# Matching an Acidic Surface: A Three-Helix Minibinder on a Holliday Junction Resolvase

The target is a Holliday junction resolvase, an enzyme that cuts the four-way DNA junctions formed during recombination. The sequence used here may be one domain of it. The structures and the binding outcomes below are all computer predictions; nothing was measured in a laboratory.

Target sequence: MSNSISTRNKRNKRIGAQWETDLREGLRSEGFDVESLRLAGKEDEGDMVVREGDGKYLVIEAKNAKFEPGVFLGEAIVERENFAKHRGLDLEDVESIVVVKRRGKGWRKAFVLTTVEDYLGLDPQ

Starting design, 65 residues: MSDAEIIAEARRLISIAKELLKQGKDKEKTKKIIDLLEKIIAGPTANSPRLVHWAQKSINKIIRR

Folding the sequences together gives this model.
Amino acid sequence: MSNSISTRNKRNKRIGAQWETDLREGLRSEGFDVESLRLAGKEDEGDMVVREGDGKYLVIEAKNAKFEPGVFLGEAIVERENFAKHRGLDLEDVESIVVVKRRGKGWRKAFVLTTVEDYLGLDPQ
Amino acid sequence: MSDAEIIAEARRLISIAKELLKQGKDKEKTKKIIDLLEKIIAGPTANSPRLVHWAQKSINKIIRR
């Protein structure tokens, strides 16, 4: 029998939460200053933020799910904007990435997703 | 990237930023970039590779103006 919607949702939430914890703890073990983010819905700010120093922030969306990079990057862009808005930050001081769990690999081997535009610092078109 | 490599790259970017400052290009932002890079030289951290990347992208934007 297929899992009920409620049972499948609980498993997906647990798997996602475990990835967030593994990634956060991994980053902290390497000396990064990481804080969990708690907002949900349209005001979502991502899963965690790295405080990079000198007023710079890296917002992270952590994904352990089917690979949908366009959807993931769209979410990360909105989350970056929300994070900056809620704190009165200039967008140039906030970046976002998606970090995608790889099956059978530790947190260090996850994929990082961004756009060419963001990576190179090109002006938005 | 080793600390030595990070410091070398930060020094290279400082040279470029100081030239932009002499040209009068975006003086406030250029001064902030120099300050960031000097802090990196004074004590690299786990964040320094990304902060050097931030600085490079900011310099490139100023040059393109």

The starting design sits on a target surface rich in acidic residues. The middle of its third helix lies over the target's strand residues E52, K56, L58 and E95. There, binder R50 forms salt bridges with E52 and E95, L51 packs on E52 and K56, and W54 hydrogen-bonds to E52 while packing on K56, E92, D93, V94 and E95. Further along, K57 pairs with E95 and reaches the backbone of D118, H53 contacts Y119, and K61 and R64 meet the loop around G121. Helix 2 adds K29, paired with target E92, and L36 and K39, both at D54. At the start of helix 3, A46 and N47 touch F32 and E52.

Each variant below is compared with the parent sequence, the best design so far. Substitutions are carried forward only when the variant is a better predicted binder than its parent.

## Around E92, E52 and E95

The first variant carries K29D, on helix 2 of the binder. It is a much poorer predicted binder, and the parent sequence stands. K29 forms a salt bridge with target E92; with aspartate there, the model finds no placement it is sure of. The likely reason is charge, since an acid now faces an acid.

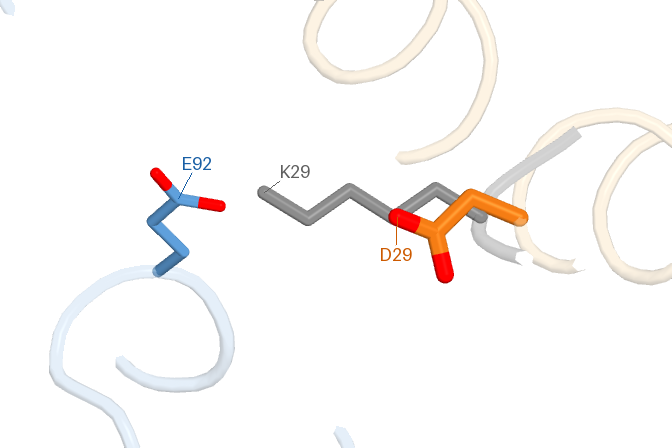
K29D on the binder, with target residue E92; the old side chain is gray, the new one orange and the target blue. Throughout, dashed lines are the polar contacts of just the one model drawn; the discussion ignores those that don't recur across predictions.

Next come two neighbors on helix 3, changed together: R50A and L51F. The pair makes a much poorer predicted binder and is not kept. In the parent sequence, R50 bridges E52 and E95 and packs on L58, while L51 packs on E52 and K56. Neither new residue is placed with confidence. Alanine has no charge to offer the two glutamates, which may explain part of the loss, but the share due to L51F cannot be separated.

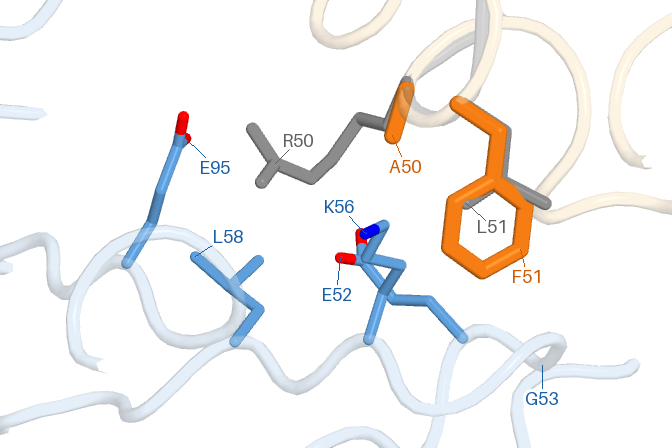
R50A and L51F laid onto the earlier design's pose, with target residues E52, G53, K56, L58 and E95.

The substitution W54Q also falls on helix 3, and the variant is a poorer predicted binder, so W54 stays. The tryptophan covers a broad patch from K56 to E95 and hydrogen-bonds to E52. Glutamine is polar but much smaller, and probably covers less of that patch; its own position is left uncertain by the model.

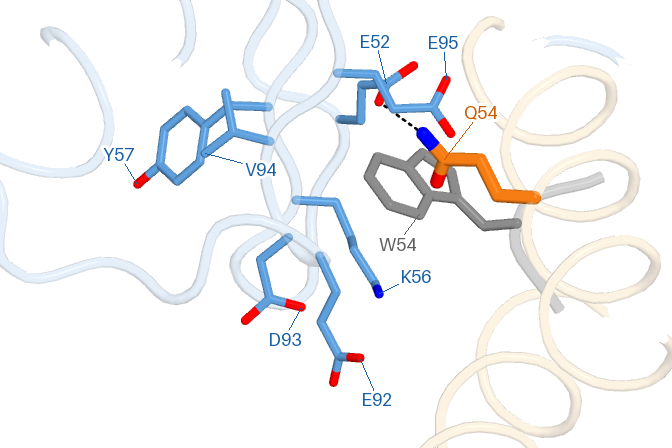
W54Q, with target residues E52, K56, Y57, E92, D93, V94 and E95.

With R50G, position 50 is tested alone. This is a much poorer predicted binder, and the arginine remains. Glycine has no side chain with which to answer E52 and E95 or to pack on L58, and no dependable pose emerges. Lost charge and lost contact surface are both plausible causes.

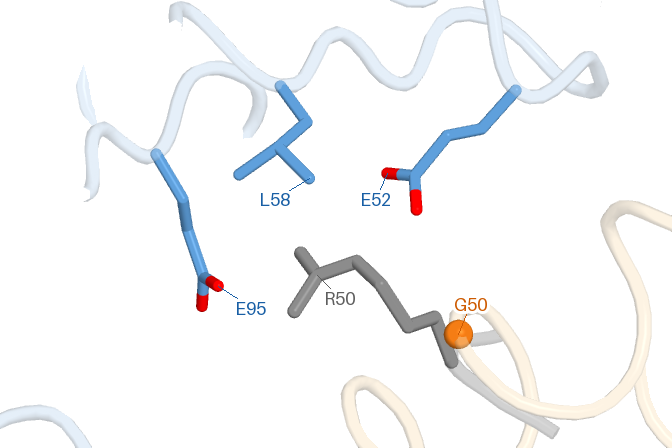
R50G, with target residues E52, L58 and E95.

## From D54 to the loop at G121

Two distant positions change in the next variant: L36P on helix 2 and K57I on helix 3. Together they give a much poorer predicted binder, and neither is carried forward. L36 packs on target D54. K57 does more: it pairs with E95, hydrogen-bonds to the backbone of D118 and packs on L120 and G121. Isoleucine can supply neither the charge nor the hydrogen bond, while proline is poorly suited to the inside of a helix. Either could contribute to the uncertain pose, and the pair does not show which matters more.

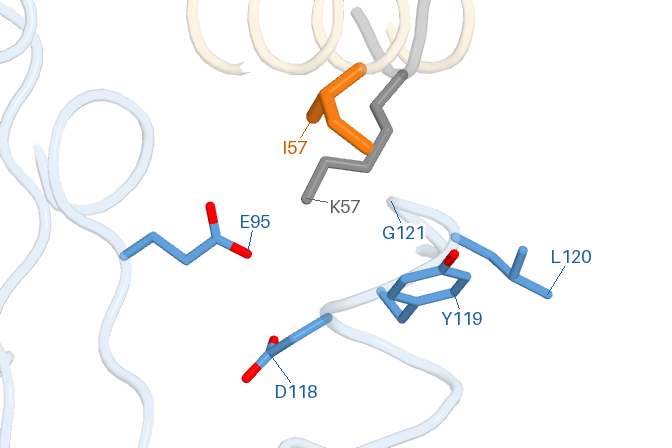
K57I, with target residues E95, D118, Y119, L120 and G121.

K57Q then changes that lysine by itself. The result is again a much poorer predicted binder, and K57 is retained. Glutamine is polar and can hydrogen-bond, but it is neutral, so the salt bridge with E95 has no replacement. That missing charge is a reasonable explanation for the model's loss of a trusted pose.

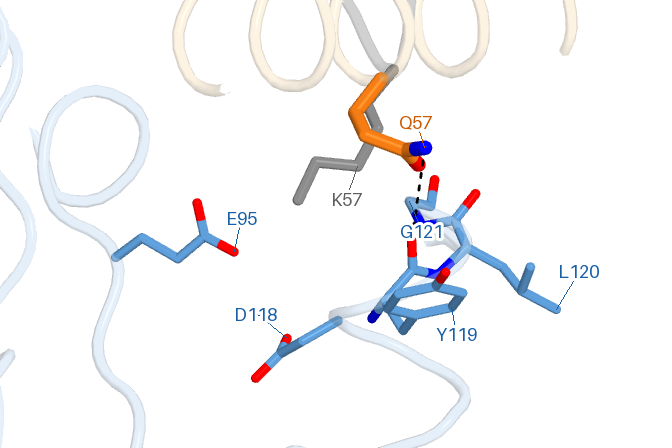
K57Q, with target residues E95, D118, Y119, L120 and G121.

L51V and K57Y are introduced together, both on helix 3. The variant is a much poorer predicted binder, and the parent sequence is unchanged. L51 rests on E52 and K56, and valine is a smaller hydrophobic residue; tyrosine at 57 brings an aromatic ring but no positive charge for E95. The loss of that charge may count here too, though the effects of the two changes are entangled and the new contacts are not reliably predicted.

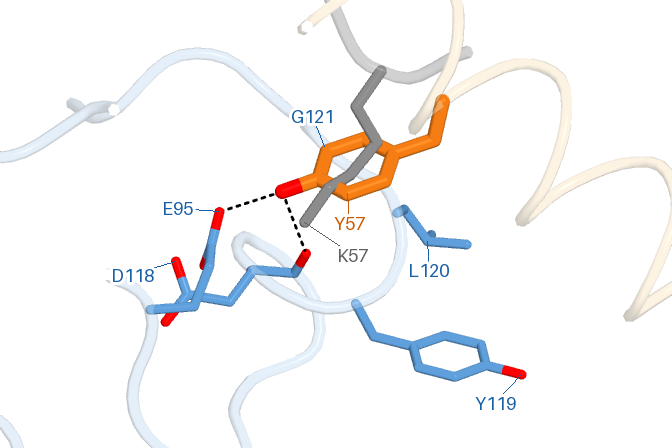
K57Y, with target residues E95, D118, Y119, L120 and G121.

The following pair is R50Q with K61E, and it too is a much poorer predicted binder, so both original residues stay. R50 loses the charge that pairs with E52 and E95. K61, which packs on G121 near the end of helix 3, becomes acidic on a side of the complex already crowded with target acids. Both changes make the electrostatic match worse, a likely cause of the unsettled pose, but they cannot be ranked against each other.

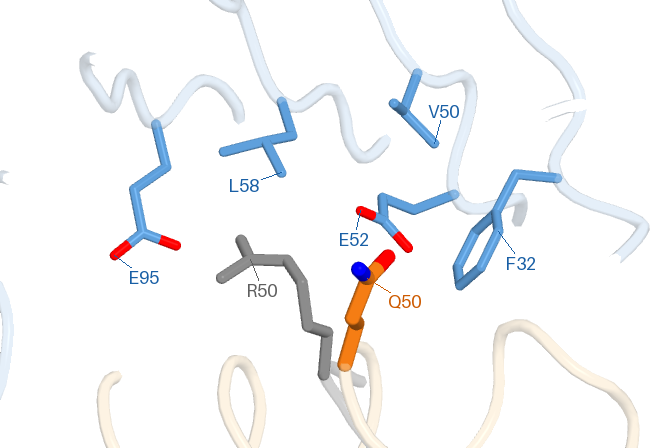
R50Q, with target residues F32, V50, E52, L58 and E95.

W54I and R64L replace two helix 3 residues with aliphatic ones. This variant is a much poorer predicted binder and is set aside. W54 loses its hydrogen bond to E52 and its wide aromatic surface; R64 loses its salt bridge with D123 and its hydrogen bond to the backbone of G121. Aliphatic side chains cannot make these polar contacts, which probably contributes, although the variant does not say how the damage divides.

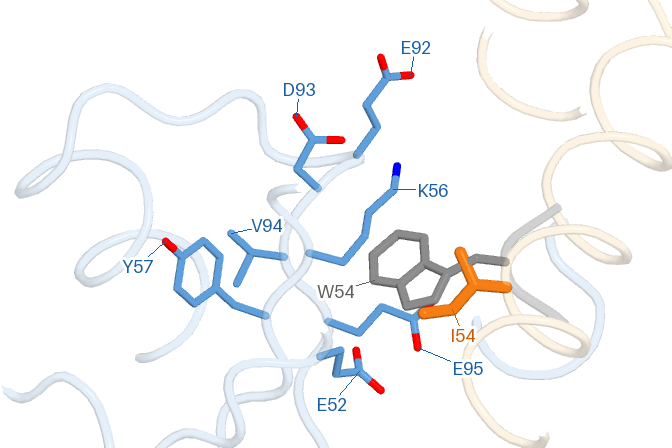
W54I, with target residues E52, K56, Y57, E92, D93, V94 and E95.

## Along helix 3, from L51 to K61

K61R keeps the positive charge at position 61 and lengthens the side chain. It is a poorer predicted binder, and lysine stays. Here the new residue can be followed: R61 makes only light contact with E92, G121 and D123, where K61 packs on G121. Elsewhere, A46 gains packing on G31, but N47 loses its hydrogen bond to the backbone of E52. That loss may contribute, yet the contacts do not fully explain the result.

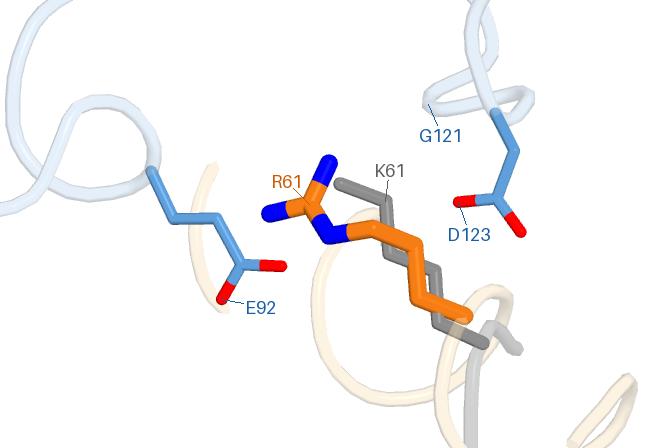
K61R, with target residues E92, G121 and D123.

Next, K57H and K61F are combined. The outcome is a much poorer predicted binder, and both lysines are kept. Histidine is mostly uncharged at neutral pH, so it is a weak partner for E95, and phenylalanine has no charge at all. The reduced positive charge may be what costs the model its confidence, with the two contributions unresolved.

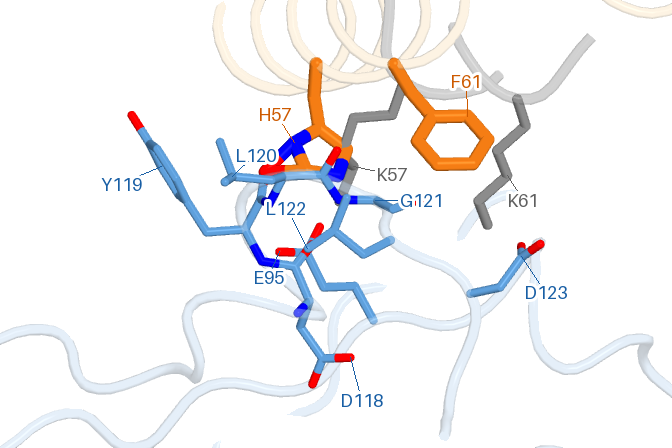
K57H and K61F, with target residues E95, D118, Y119, L120, G121, L122 and D123.

L51Q isolates position 51, and the variant is a poorer predicted binder; leucine stays. L51 packs against E52 and K56, probably through the carbon portions of those charged residues. Glutamine is similar in size but polar, so a weaker hydrophobic contact is the simplest inference, and the model is unsure where the new side chain goes.

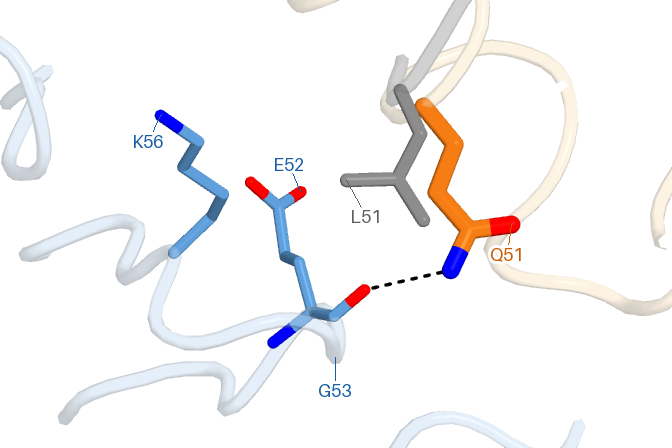
L51Q, with target residues E52, G53 and K56.

In W54M, a flexible hydrophobic side chain takes the place of tryptophan. The variant is a much poorer predicted binder and is not adopted. Methionine could still pack to some degree, but it carries no charge and lacks the ring nitrogen that lets tryptophan hydrogen-bond. At a position facing E52, E92, D93 and E95, that lack of polar character may be costly.

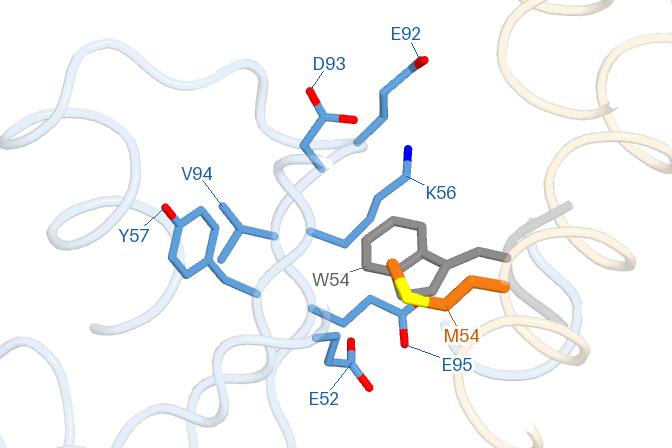
W54M, with target residues E52, K56, Y57, E92, D93, V94 and E95.

K57E reverses the charge at position 57, making a much poorer predicted binder, and the parent sequence stays as it was. Where K57 attracts E95, glutamate would be expected to repel it. No credible set of new contacts appears.

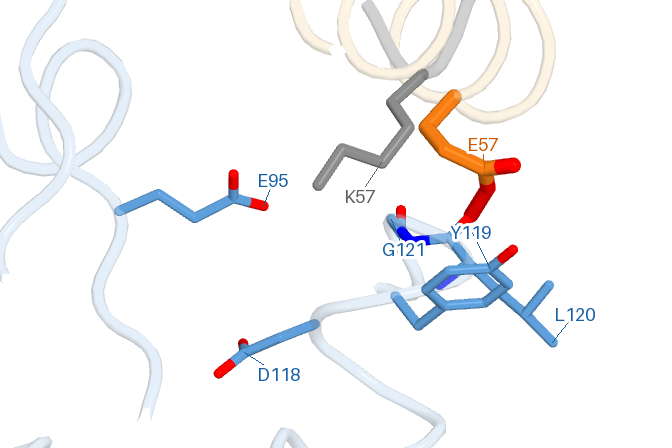
K57E, with target residues E95, D118, Y119, L120 and G121.

## Helix 2 over D54 and E92, and the start of helix 3

K39H turns to the helix 2 residue that forms a salt bridge with D54. It is a much poorer predicted binder, so K39 remains. Histidine is shorter than lysine and mostly neutral, which should weaken the pairing. Still, losing one salt bridge is a thin explanation for so large a drop, and the uncertain pose offers no more.

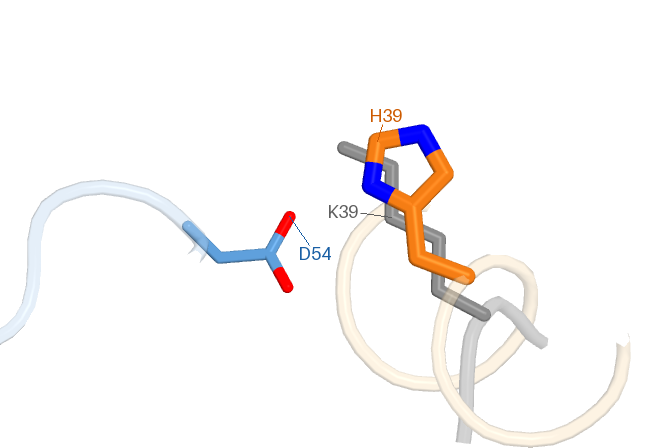
K39H, with target residue D54.

K39Y places a larger aromatic residue at the same position. This variant is a better predicted binder, and Y39 is carried forward. The salt bridge with D54 is gone, but the tyrosine packs on both G53 and D54, and K32 gains a salt bridge with D93. Wider contact from the ring may compensate for the lost charge. It follows that loss of charge alone cannot account for the result with histidine.

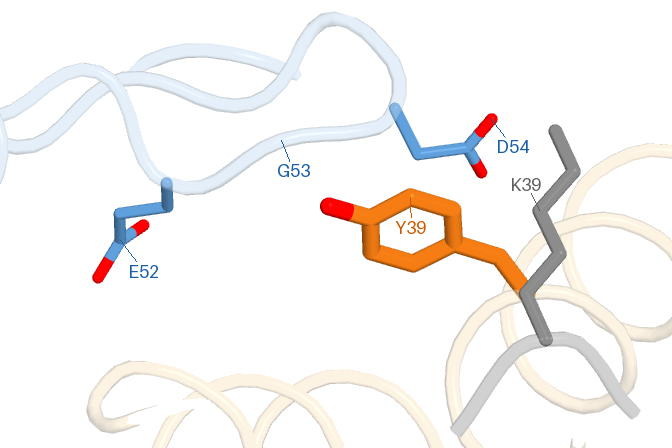
K39Y, with target residues E52, G53 and D54.

K29Y, made in the parent sequence that now contains Y39, is a much better predicted binder and becomes part of the new parent. K29 pairs with E92; Y29 packs on it instead. Tyrosine avoids the repulsion expected of an acid and adds aromatic surface, though this single exchange of contacts hardly explains the size of the gain.

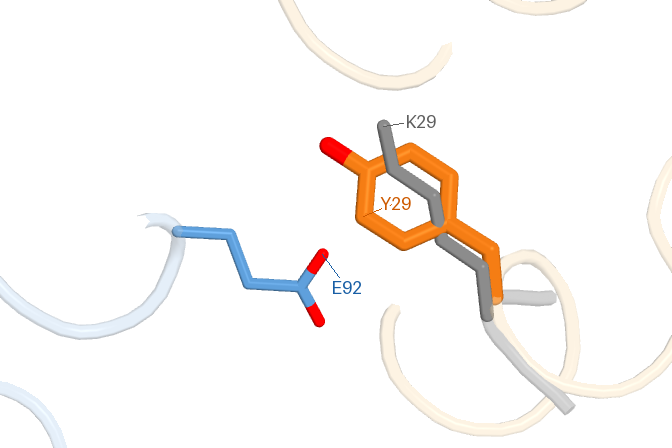
K29Y, with target residue E92.

N47S and W54R are made together on helix 3. The variant is a better predicted binder, and both substitutions are carried forward. In this parent, N47 packs on F32 and E52, while W54 packs on K56 and hydrogen-bonds to the backbone of E92. S47 keeps only the contact with E52. R54 forms salt bridges with E52 and E95, packs on K56 and E95, and hydrogen-bonds to the backbone of Y57 and E92. Nearby, Y29 gains a hydrogen bond to E92, K61 a salt bridge with E92, and A46 packing on G31; K32 loses its salt bridge with D93, and R64 its packing on L122. Arginine's charge suits the acidic surroundings and is a plausible source of the gain, but the pair does not isolate it from N47S.

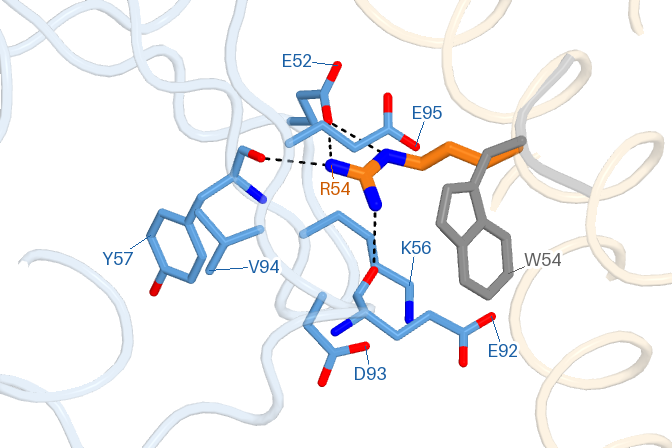
W54R, with target residues E52, K56, Y57, E92, D93, V94 and E95.

## The complete interface

The best design overall is this last variant, which combines K29Y, K39Y, N47S and W54R. It is a much better predicted binder than the starting design, and its interface is modelled with confidence.

Final design: MSDAEIIAEARRLISIAKELLKQGKDKEYTKKIIDLLEYIIAGPTASSPRLVHRAQKSINKIIRR

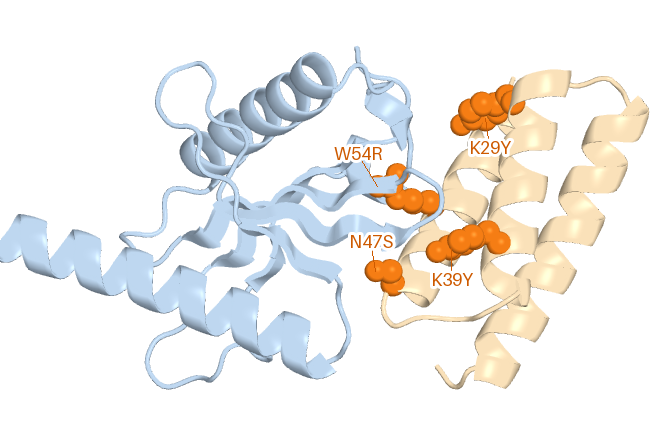
The whole final complex, with the target in pale blue, the binder in pale orange and the side chains that differ from the start as orange spheres.

## What this target wants from a binder

The predictions favor positive charge along the middle of helix 3, facing E52 and E95. R50 and K57 carry much of this role. Glycine at 50, and glutamine or glutamate at 57, are each much poorer on their own; the other replacements at these positions fare as badly, but always in company. Position 54 favors a residue that can engage the acids around it. Arginine does so in the final design, with its benefit still tied to N47S, while glutamine and methionine alone fall short of tryptophan.

Between these charges, position 51 favors leucine: glutamine is poorer, and valine and phenylalanine were tried only alongside other changes. At 61, lysine is preferred even to arginine, so positive charge is not the whole requirement there.

On helix 2, the predictions favor tyrosine at 29 and 39, where it packs on E92 and on G53 and D54. Neither position needs a lysine salt bridge, but not every replacement serves: aspartate at 29 and histidine at 39 are both much poorer. L36 on D54, H53 on Y119 and R64 at the backbone of G121 complete the final interface, but no variant tests any of them alone, so their importance remains open.

What to avoid most clearly is acidic side chains facing this acidic surface, followed by neutral replacements for R50 and K57.